Engineer: A glutamate is the lone acidic residue in a largely nonpolar site on our target, a response regulator from Mailhella. The binder is a nanobody.

Target sequence: MEALVITPRPDFWDALRPAFAAHEASLRCVPTLEEGYALLRTSRFDLALLDLDVDTDALRKAAIGVLSINAMVNMASVCGMGEEKFHSAMEGLGLIMDLPRTPDEADIGRLLEALRVIMG

Starting nanobody: QVQLVESGGGLVQAGGSLRLSCAVSGRYSSLSAMGWFRQAPGKEREFVAGIYLKVDITYVADSAKGRFTISRDNAKNSVYLQMDSLKPEDTALYYCAAGEKSGSSRFYNPRGYDYWGQGTQVTVSS

The predicted pose of the binder on its target:
């Protein structure tokens, strides 16, 4: 299982590599949406994590961009926006969940377990 | 709340074309994705094509890429599978499936779909 993480804070995600490895997953971080799109065009990922410092409209556009490149990739956001706001802003795009802004090992475990159920 | 009815299946010669329709009754606006699956005798159900309804993003499985096209008509609350250049290997029972806006959408995984049609048979003769 391989995750693409689009994030301005790669050191934060590097610290979470053991949590990903505990679920037999690896991650690859890129700093910008454009670099994330470039990788999605040339490599396969099971998950795209959108850890972007943008408003909900821009986040929705970013998710649509991911799907336009590869509709089979699974997605999650990292905004801590709460259930109602998440459903309102991101509905219809099939995101797995929205993680807290500072997700911990339990949050990563919950996400990767949900992903494995989806992937079967 | 949602019911799916497939139509358009039948017997066709190899190289021919068919167009499957999936009519949605009930709350079409509650759906985030729709897809076509197929199941041949003795095989597992496999993904054929899917569409994200709010953004018109489509995907077609590698086995059907370049031959099949998924589309929709919102005025008729319907999704279509245009099947061209049919092969005997395409013979199967074809199912329409739909997932709610709140569900995880995964085109290839049947678990991502909340509603299923009864299926329409496609038989491709050589």
């Amino acid at each position: 299982m391989e995750a693409l993480v689009i994030t301005p804070r790669p050191d934060f995600w590097d610290a979470l590599r053991p949590a990903f490895a505990a679920h037999e997953a690896s991650l690859r971080c890129v700093p910008t949406l454009e670099e994330g799109y470039a990788l999605l065009r040339t490599s396969r990922f099971d998950l795209a994590l959108l850890d972007l410092d943008v408003d909900t409209d821009a986040l929705r556009k970013a998710a649509i961009g991911v799907l336009s490149i590869n509709a089979m990739v699974n997605m999650a956001s990292v905004c801590g926006m709460g259930e109602e706001k998440f459903h309102s802003a991101m509905e219809g795009l099939g995101l797995i969940m929205d993680l807290p802004r500072t997700p911990d090992e339990a949050d990563i475990g919950r996400l990767l377990e949900a992903l494995r159920v989806i992937m079967g | 709340q949602v019911q799916l009815v497939e139509s358009g299946g039948g017997l066709v010669q190899a190289g021919g074309s068919l167009r499957l329709s999936c009519a949605v009754s009930g709350r079409y606006s509650s759906l985030s994705a729709m897809g076509w699956f197929r199941q041949a005798p003795g095989k597992e159900r496999e993904f054929v094509a899917g569409i994200y309804l709010k953004v018109d993003i489509t995907y077609v499985a590698d086995s059907a890429k370049g031959r099949f096209t998924i589309s929709r008509d919102n005025a008729k609350n319907s999704v279509y599978l245009q099947m061209d250049s049919l092969k005997p290997e395409d013979t199967a029972l074809y199912y329409c499936a739909a997932g709610e806006k709140s569900g995880s959408s995964r085109f290839y995984n049947p678990r991502g779909y909340d509603y299923w049609g009864q299926g329409t048979q496609v038989t491709v003769s050589s």

How do they meet?

Analyst: Every structure and outcome here is a prediction, with nothing measured. Numbering is sequential along each chain, without an antibody scheme. The binder's CDR2 loop covers target I64, L67, A71, M72 and L93 and reaches that glutamate, E91. CDR3 meets target A71, M72, N74 and I118.

Engineer: What does S32L+V55G do to the binder?

Analyst: It scores far below the start. Binder V55 rested against target I64 and L93, while S32 in CDR1 only grazed target G92. Glycine has no side chain to cover that hydrophobic pair, a plausible cause, but the variant cannot be placed reliably and the changes aren't separated.

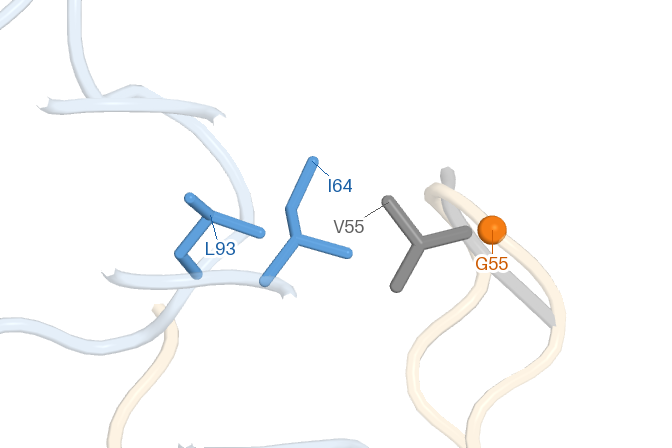
V55G laid onto the earlier pose near I64 and L93, with the old side chain gray, the new residue orange and target residues blue. Each close-up shows one of several predicted models, with close polar atoms joined by dashes; a bond that most other predictions lack is treated as absent in the text.

Engineer: And Y52L?

Analyst: That scores about level with the start, which stays the best design so far. The CDR2 tyrosine lay against target L67; leucine just brushes L67 and G92, and binder R106 loses its packing on target N74 and I118. Apparently the tyrosine is dispensable here.

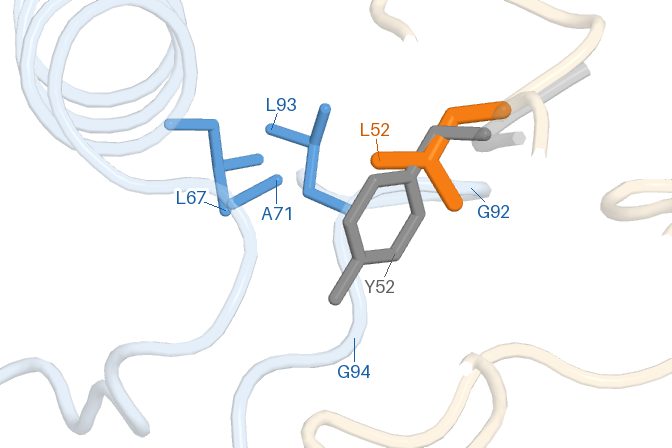
Y52L beside target L67, A71 and G92.

Engineer: How about Y52W+I57Y?

Analyst: The pair scores far below the start. Both original CDR2 residues leaned on target L67, and the variant has no dependable pose. Enlarging both around the same leucine may crowd it.

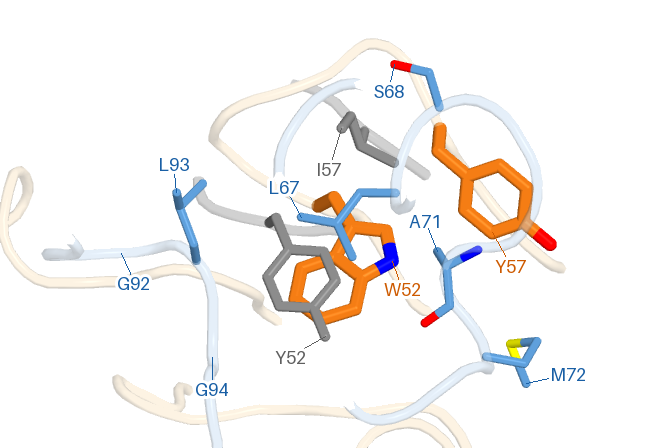
Y52W+I57Y near target L67, S68 and A71.

Engineer: What comes of Y52F+I57L+S104A?

Analyst: It scores below the start. Binder Y52 and I57 met target L67, and S104 in CDR3 met target I118. The changes remove hydroxyls and move a branch point, which looks mild, but the new placement is too uncertain for contacts to explain the drop.

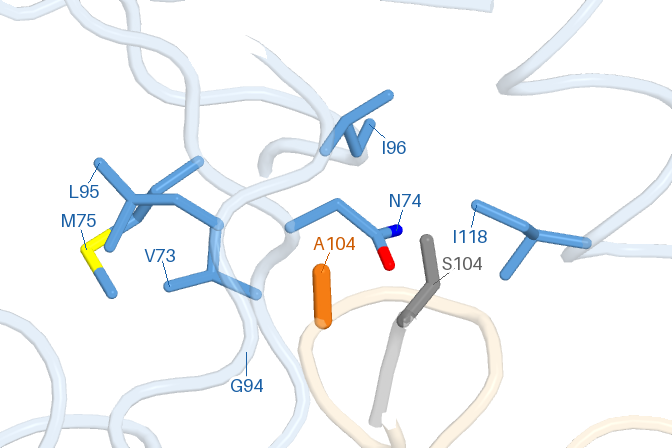
S104A laid onto the earlier pose, near target V73, N74, G94 and I118.

Engineer: And Y52F+V55D+F107P?

Analyst: This design scores far below the start, again without a trustworthy pose. Aspartate would put a charge where binder V55 covered target I64 and L93, which is usually costly. Proline removes the CDR3 ring that touched target A71 and restricts the backbone. Either could contribute.

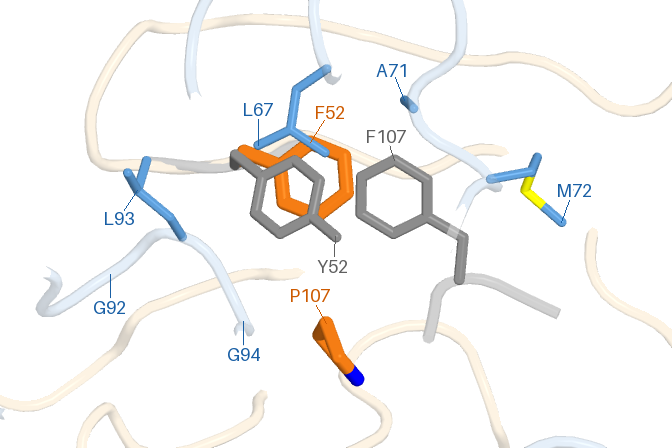
Y52F+F107P laid onto the earlier pose, near target L67, A71 and M72.

Engineer: What about K101P+F107P+Y108R, all in CDR3?

Analyst: It scores below the start. Binder P101 touches target E91, where lysine had no steady contact, but P107 loses target A71. Binder R108 lies on target M72 as the tyrosine did, and binder Y52 gains contacts with target A71 and L93. Loop stiffening or a charge beside methionine may outweigh those gains.

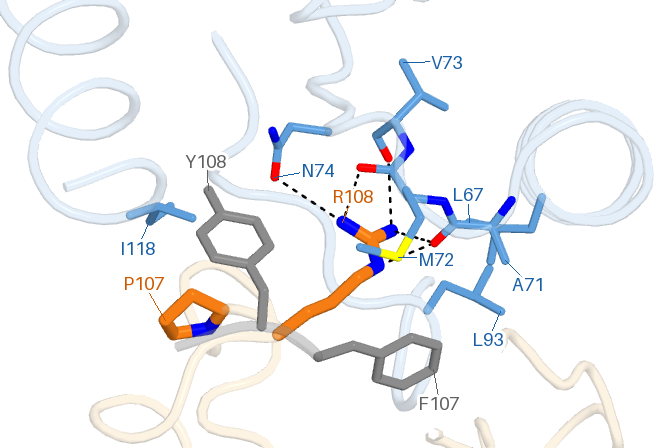
Y108R+F107P near target A71 and M72, with the old binder laid onto the new pose.

Engineer: How does Y52F+G103V+Y108F fare?

Analyst: It scores above the start and becomes the best design so far. Binder F52 keeps target L67, binder F108 keeps target M72, and both now reach target A71. V103, like the glycine, only skims target G94. The pose shifts, bringing binder I57 onto target S68 and letting binder Y59 hydrogen-bond to the target's L67 backbone. Rings without hydroxyls may suit this nonpolar patch, though no single change can take the credit.

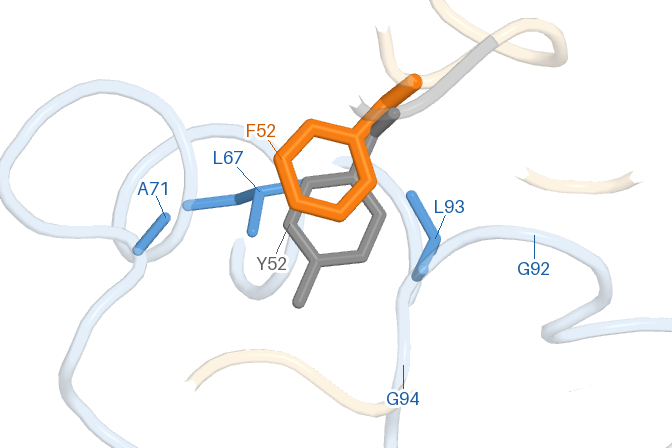
Y52F beside target L67, A71 and L93.

Engineer: Building on that, S29R+I57Y?

Analyst: It scores far below the best design so far. Binder S29 in CDR1 had no lasting contact, whereas I57 sat against target L67 and S68. No reliable pose emerges. Both designs containing I57Y fall sharply, suggesting limited room there, although neither isolates it.

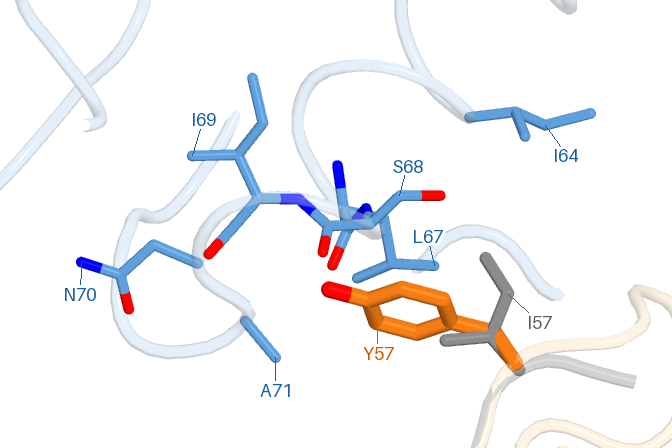
I57Y laid onto the earlier pose, near target I64, L67 and S68.

Engineer: What does N109R do?

Analyst: It scores above the best design so far and is carried forward. This CDR3 asparagine touched target I118 at the start but has no steady partner in the shifted pose. Arginine hydrogen-bonds to the backbone of target I118 and M119. Its length and donor groups probably let it reach carbonyls exposed at the helix end.

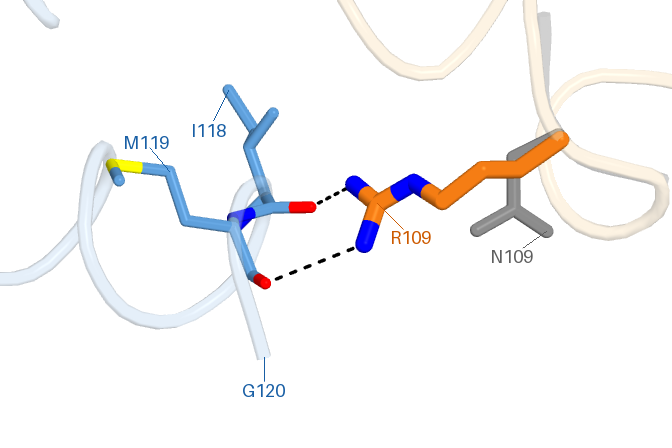
N109R beside target I118, M119 and G120.

Engineer: And F108L+R109W?

Analyst: That scores far below the best design so far. Binder L108 keeps target M72 but gives up A71, and W109 loses the arginine's backbone bonds without finding another partner. Both reduced coverage and lost hydrogen bonds could matter.

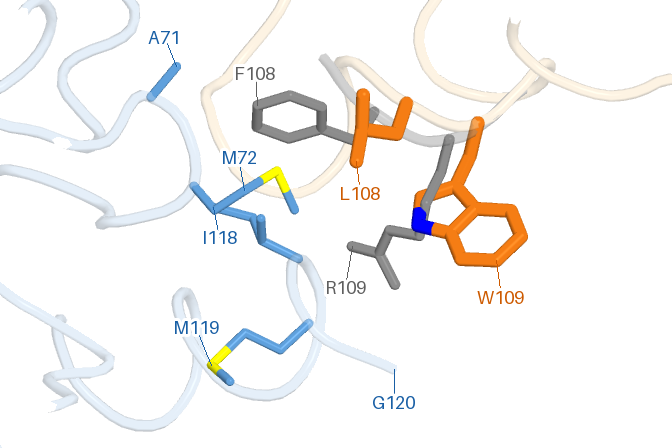
F108L+R109W near target A71, M72, I118 and M119.

Engineer: What happens with K54T in CDR2?

Analyst: The design scores far below the best so far. Lysine lay along target E91 and G92 and formed a salt bridge with E91. Threonine instead hydrogen-bonds to the G92 backbone, and binder V55 comes off target L93. Since this change stands alone, it argues for a long, positive side chain facing the glutamate.

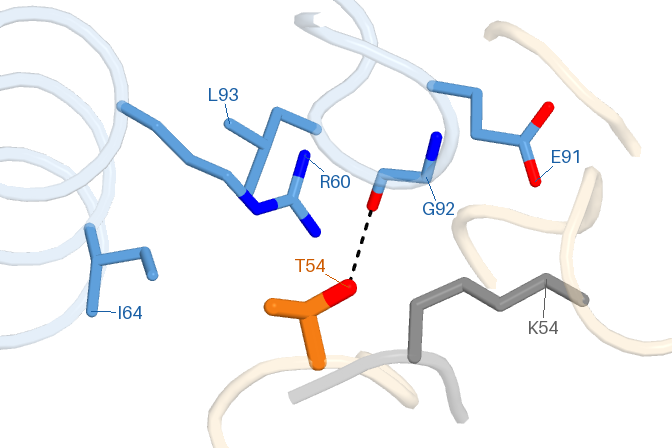
K54T near target E91, G92 and L93.

Engineer: And Y59Q, in the same loop?

Analyst: It scores below the best design so far. Tyrosine rested on target N70 and A71 and hydrogen-bonded to the backbone of L67, S68, N70 and A71. Glutamine retains only the packing against A71. It can donate hydrogen bonds too, so the rigid ring probably matters for holding a donor in place.

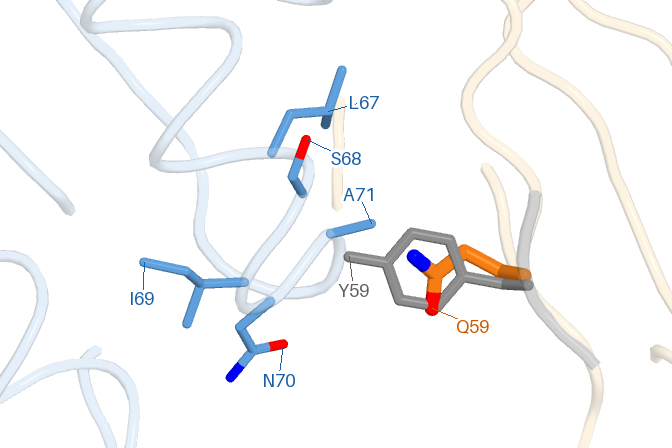
Y59Q beside target L67, S68, N70 and A71.

Engineer: How about S105Q in CDR3?

Analyst: This one also scores below the best design so far. Both residues touch target M72 and hydrogen-bond to target N74, but serine also bonded to N74 through its own backbone. The longer glutamine may keep the loop from approaching as closely.

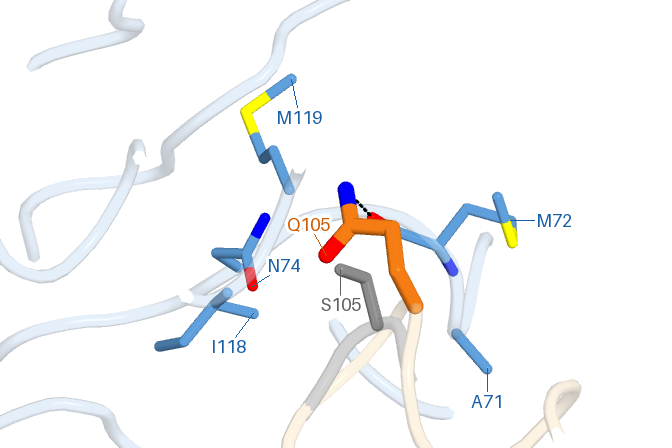
S105Q near target M72 and N74.

Engineer: What about S102L+R106L?

Analyst: It scores above the best design so far, and both CDR3 changes stay. Binder S102 hydrogen-bonded to the backbone of target G94 and L95; leucine merely grazes G94. Binder L106 keeps the arginine's packing on target I118 but drops its bonds to the V117 and I118 backbone. Meanwhile, binder S104 gains bonds to the backbone of target A71 and V73, and binder S32 settles against target G92. The loop may seat better overall, though the changes' separate roles are unknown.

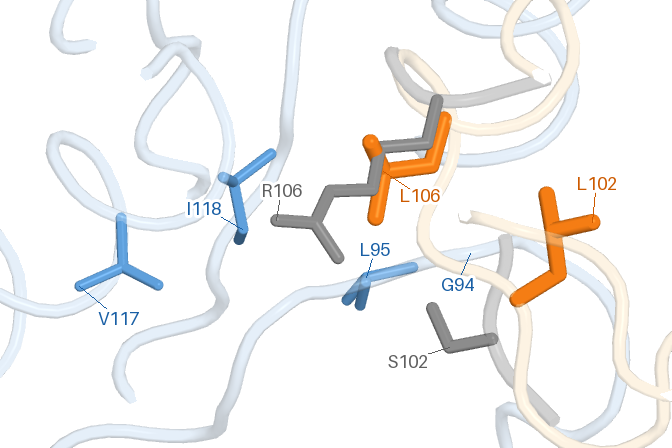
S102L+R106L near target G94, L95, V117 and I118.

Engineer: And S29A+V103N+R111Q?

Analyst: Together they score below the best design so far. Binder position 29 hardly meets target E91 either way. In CDR3, N103 keeps the valine's contact with target I118 and adds bonds to the G94 and L95 backbone, while Q111 loses the arginine's bonds to the backbone of target V117 and I118. That loss, or the cost of burying an amide, may outweigh the additions.

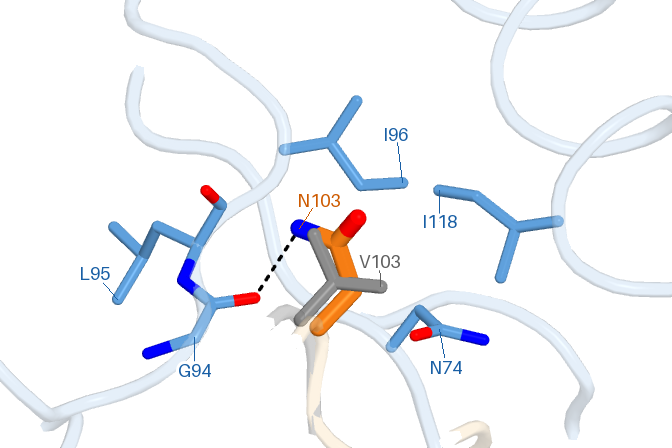
V103N beside target G94, L95 and I118.

Engineer: What does S104R do?

Analyst: It scores far below the best design so far. Serine hydrogen-bonded to the backbone of target A71, V73 and G94. Arginine keeps V73 and G94, adds bonds to target A63 and L93, and presses against L67, N74, M75 and G94. Yet the A71 bond goes, as does binder S105's backbone bond to that residue. I infer that a bulky, charged group in this confined spot costs more than its added contacts return.

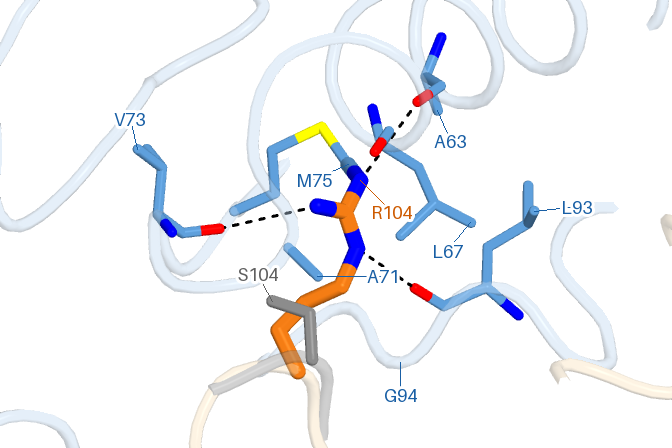
S104R among target A63, L67, A71, V73 and G94.

Engineer: How does F107L fare?

Analyst: It scores above the best design so far and is kept. In the current pose, neither side chain at this CDR3 position steadily touches the target. Elsewhere, binder Y59 gains packing on target N70 and binder R109 bonds to the target's G120 backbone, while binder S32 loses its packing on target G92. The effect seems indirect, and local contacts don't explain it.

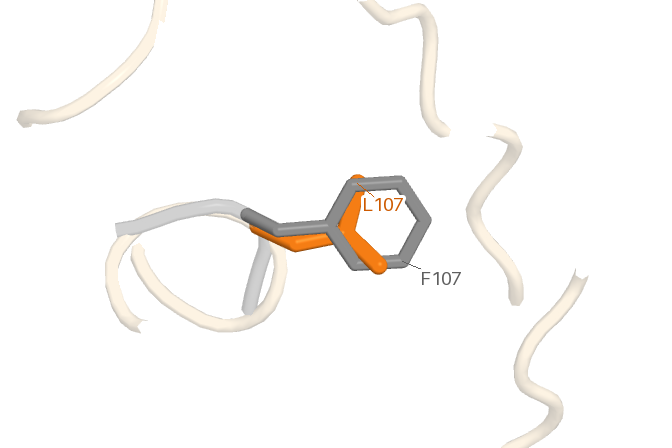
F107L, with no target residue close enough to be drawn.

Engineer: And S32G+L102E+F108A?

Analyst: That design scores far below the best so far. Binder G32 loses a faint contact with target G92, while E102 trades a brush with target G94 for packing and a backbone bond at G92. Binder A108 keeps target M72 but loses A71, and binder F52, I57 and Y59 each lose a contact as well. Removing the ring may loosen the shared patch, but that change isn't isolated.

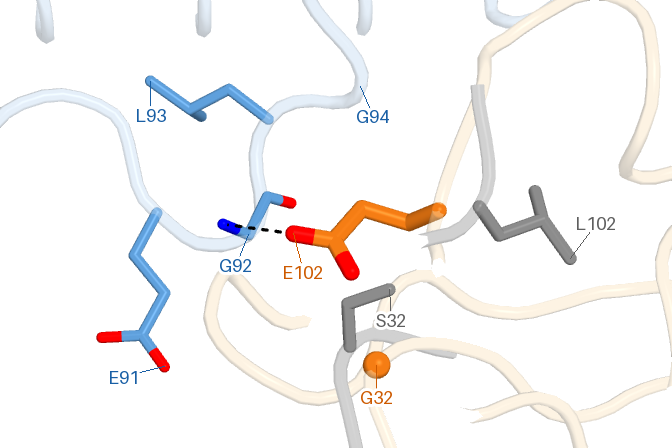
L102E+S32G near target E91, G92 and G94.

Engineer: Which design comes out best overall?

Analyst: The one carrying Y52F+S102L+G103V+R106L+F107L+Y108F+N109R. It scores far above the start, and its interface is predicted with confidence.

Final sequence: QVQLVESGGGLVQAGGSLRLSCAVSGRYSSLSAMGWFRQAPGKEREFVAGIFLKVDITYVADSAKGRFTISRDNAKNSVYLQMDSLKPEDTALYYCAAGEKLVSSLLFRPRGYDYWGQGTQVTVSS

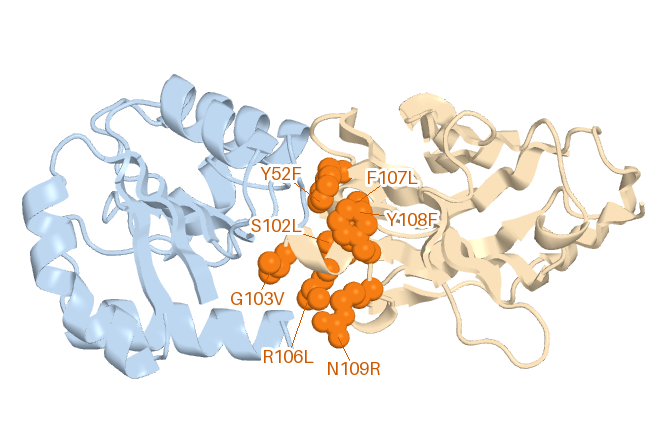
The whole final complex, with the target pale blue, the binder pale orange and side chains that differ from the start as orange spheres.

Engineer: So what does this target want from a binder?

Analyst: The predictions favor nonpolar cover for target I64, L67, A71, M72 and L93, supplied by binder F52, V55, I57 and F108, with binder V103 and L106 against target I118. Around that, they favor well-placed polar groups: binder K54 paired with target E91, binder Y59 bonding to the target backbone around L67 to A71, and arginines at binder 109 and 111 reaching the backbone at the target's C-terminal end. Small serines suit binder 104 and 105, where the loop runs close to target A71 through N74.

The clearest things to avoid, from single changes, are threonine at binder 54, glutamine at 59 or 105, and arginine at 104. Combined changes also caution against glycine or aspartate at 55, tyrosine at 57, and giving up the ring at 108 or the arginines at 109 and 111. In these predictions, a side chain that fits its place appears to count for more than one that simply adds contacts.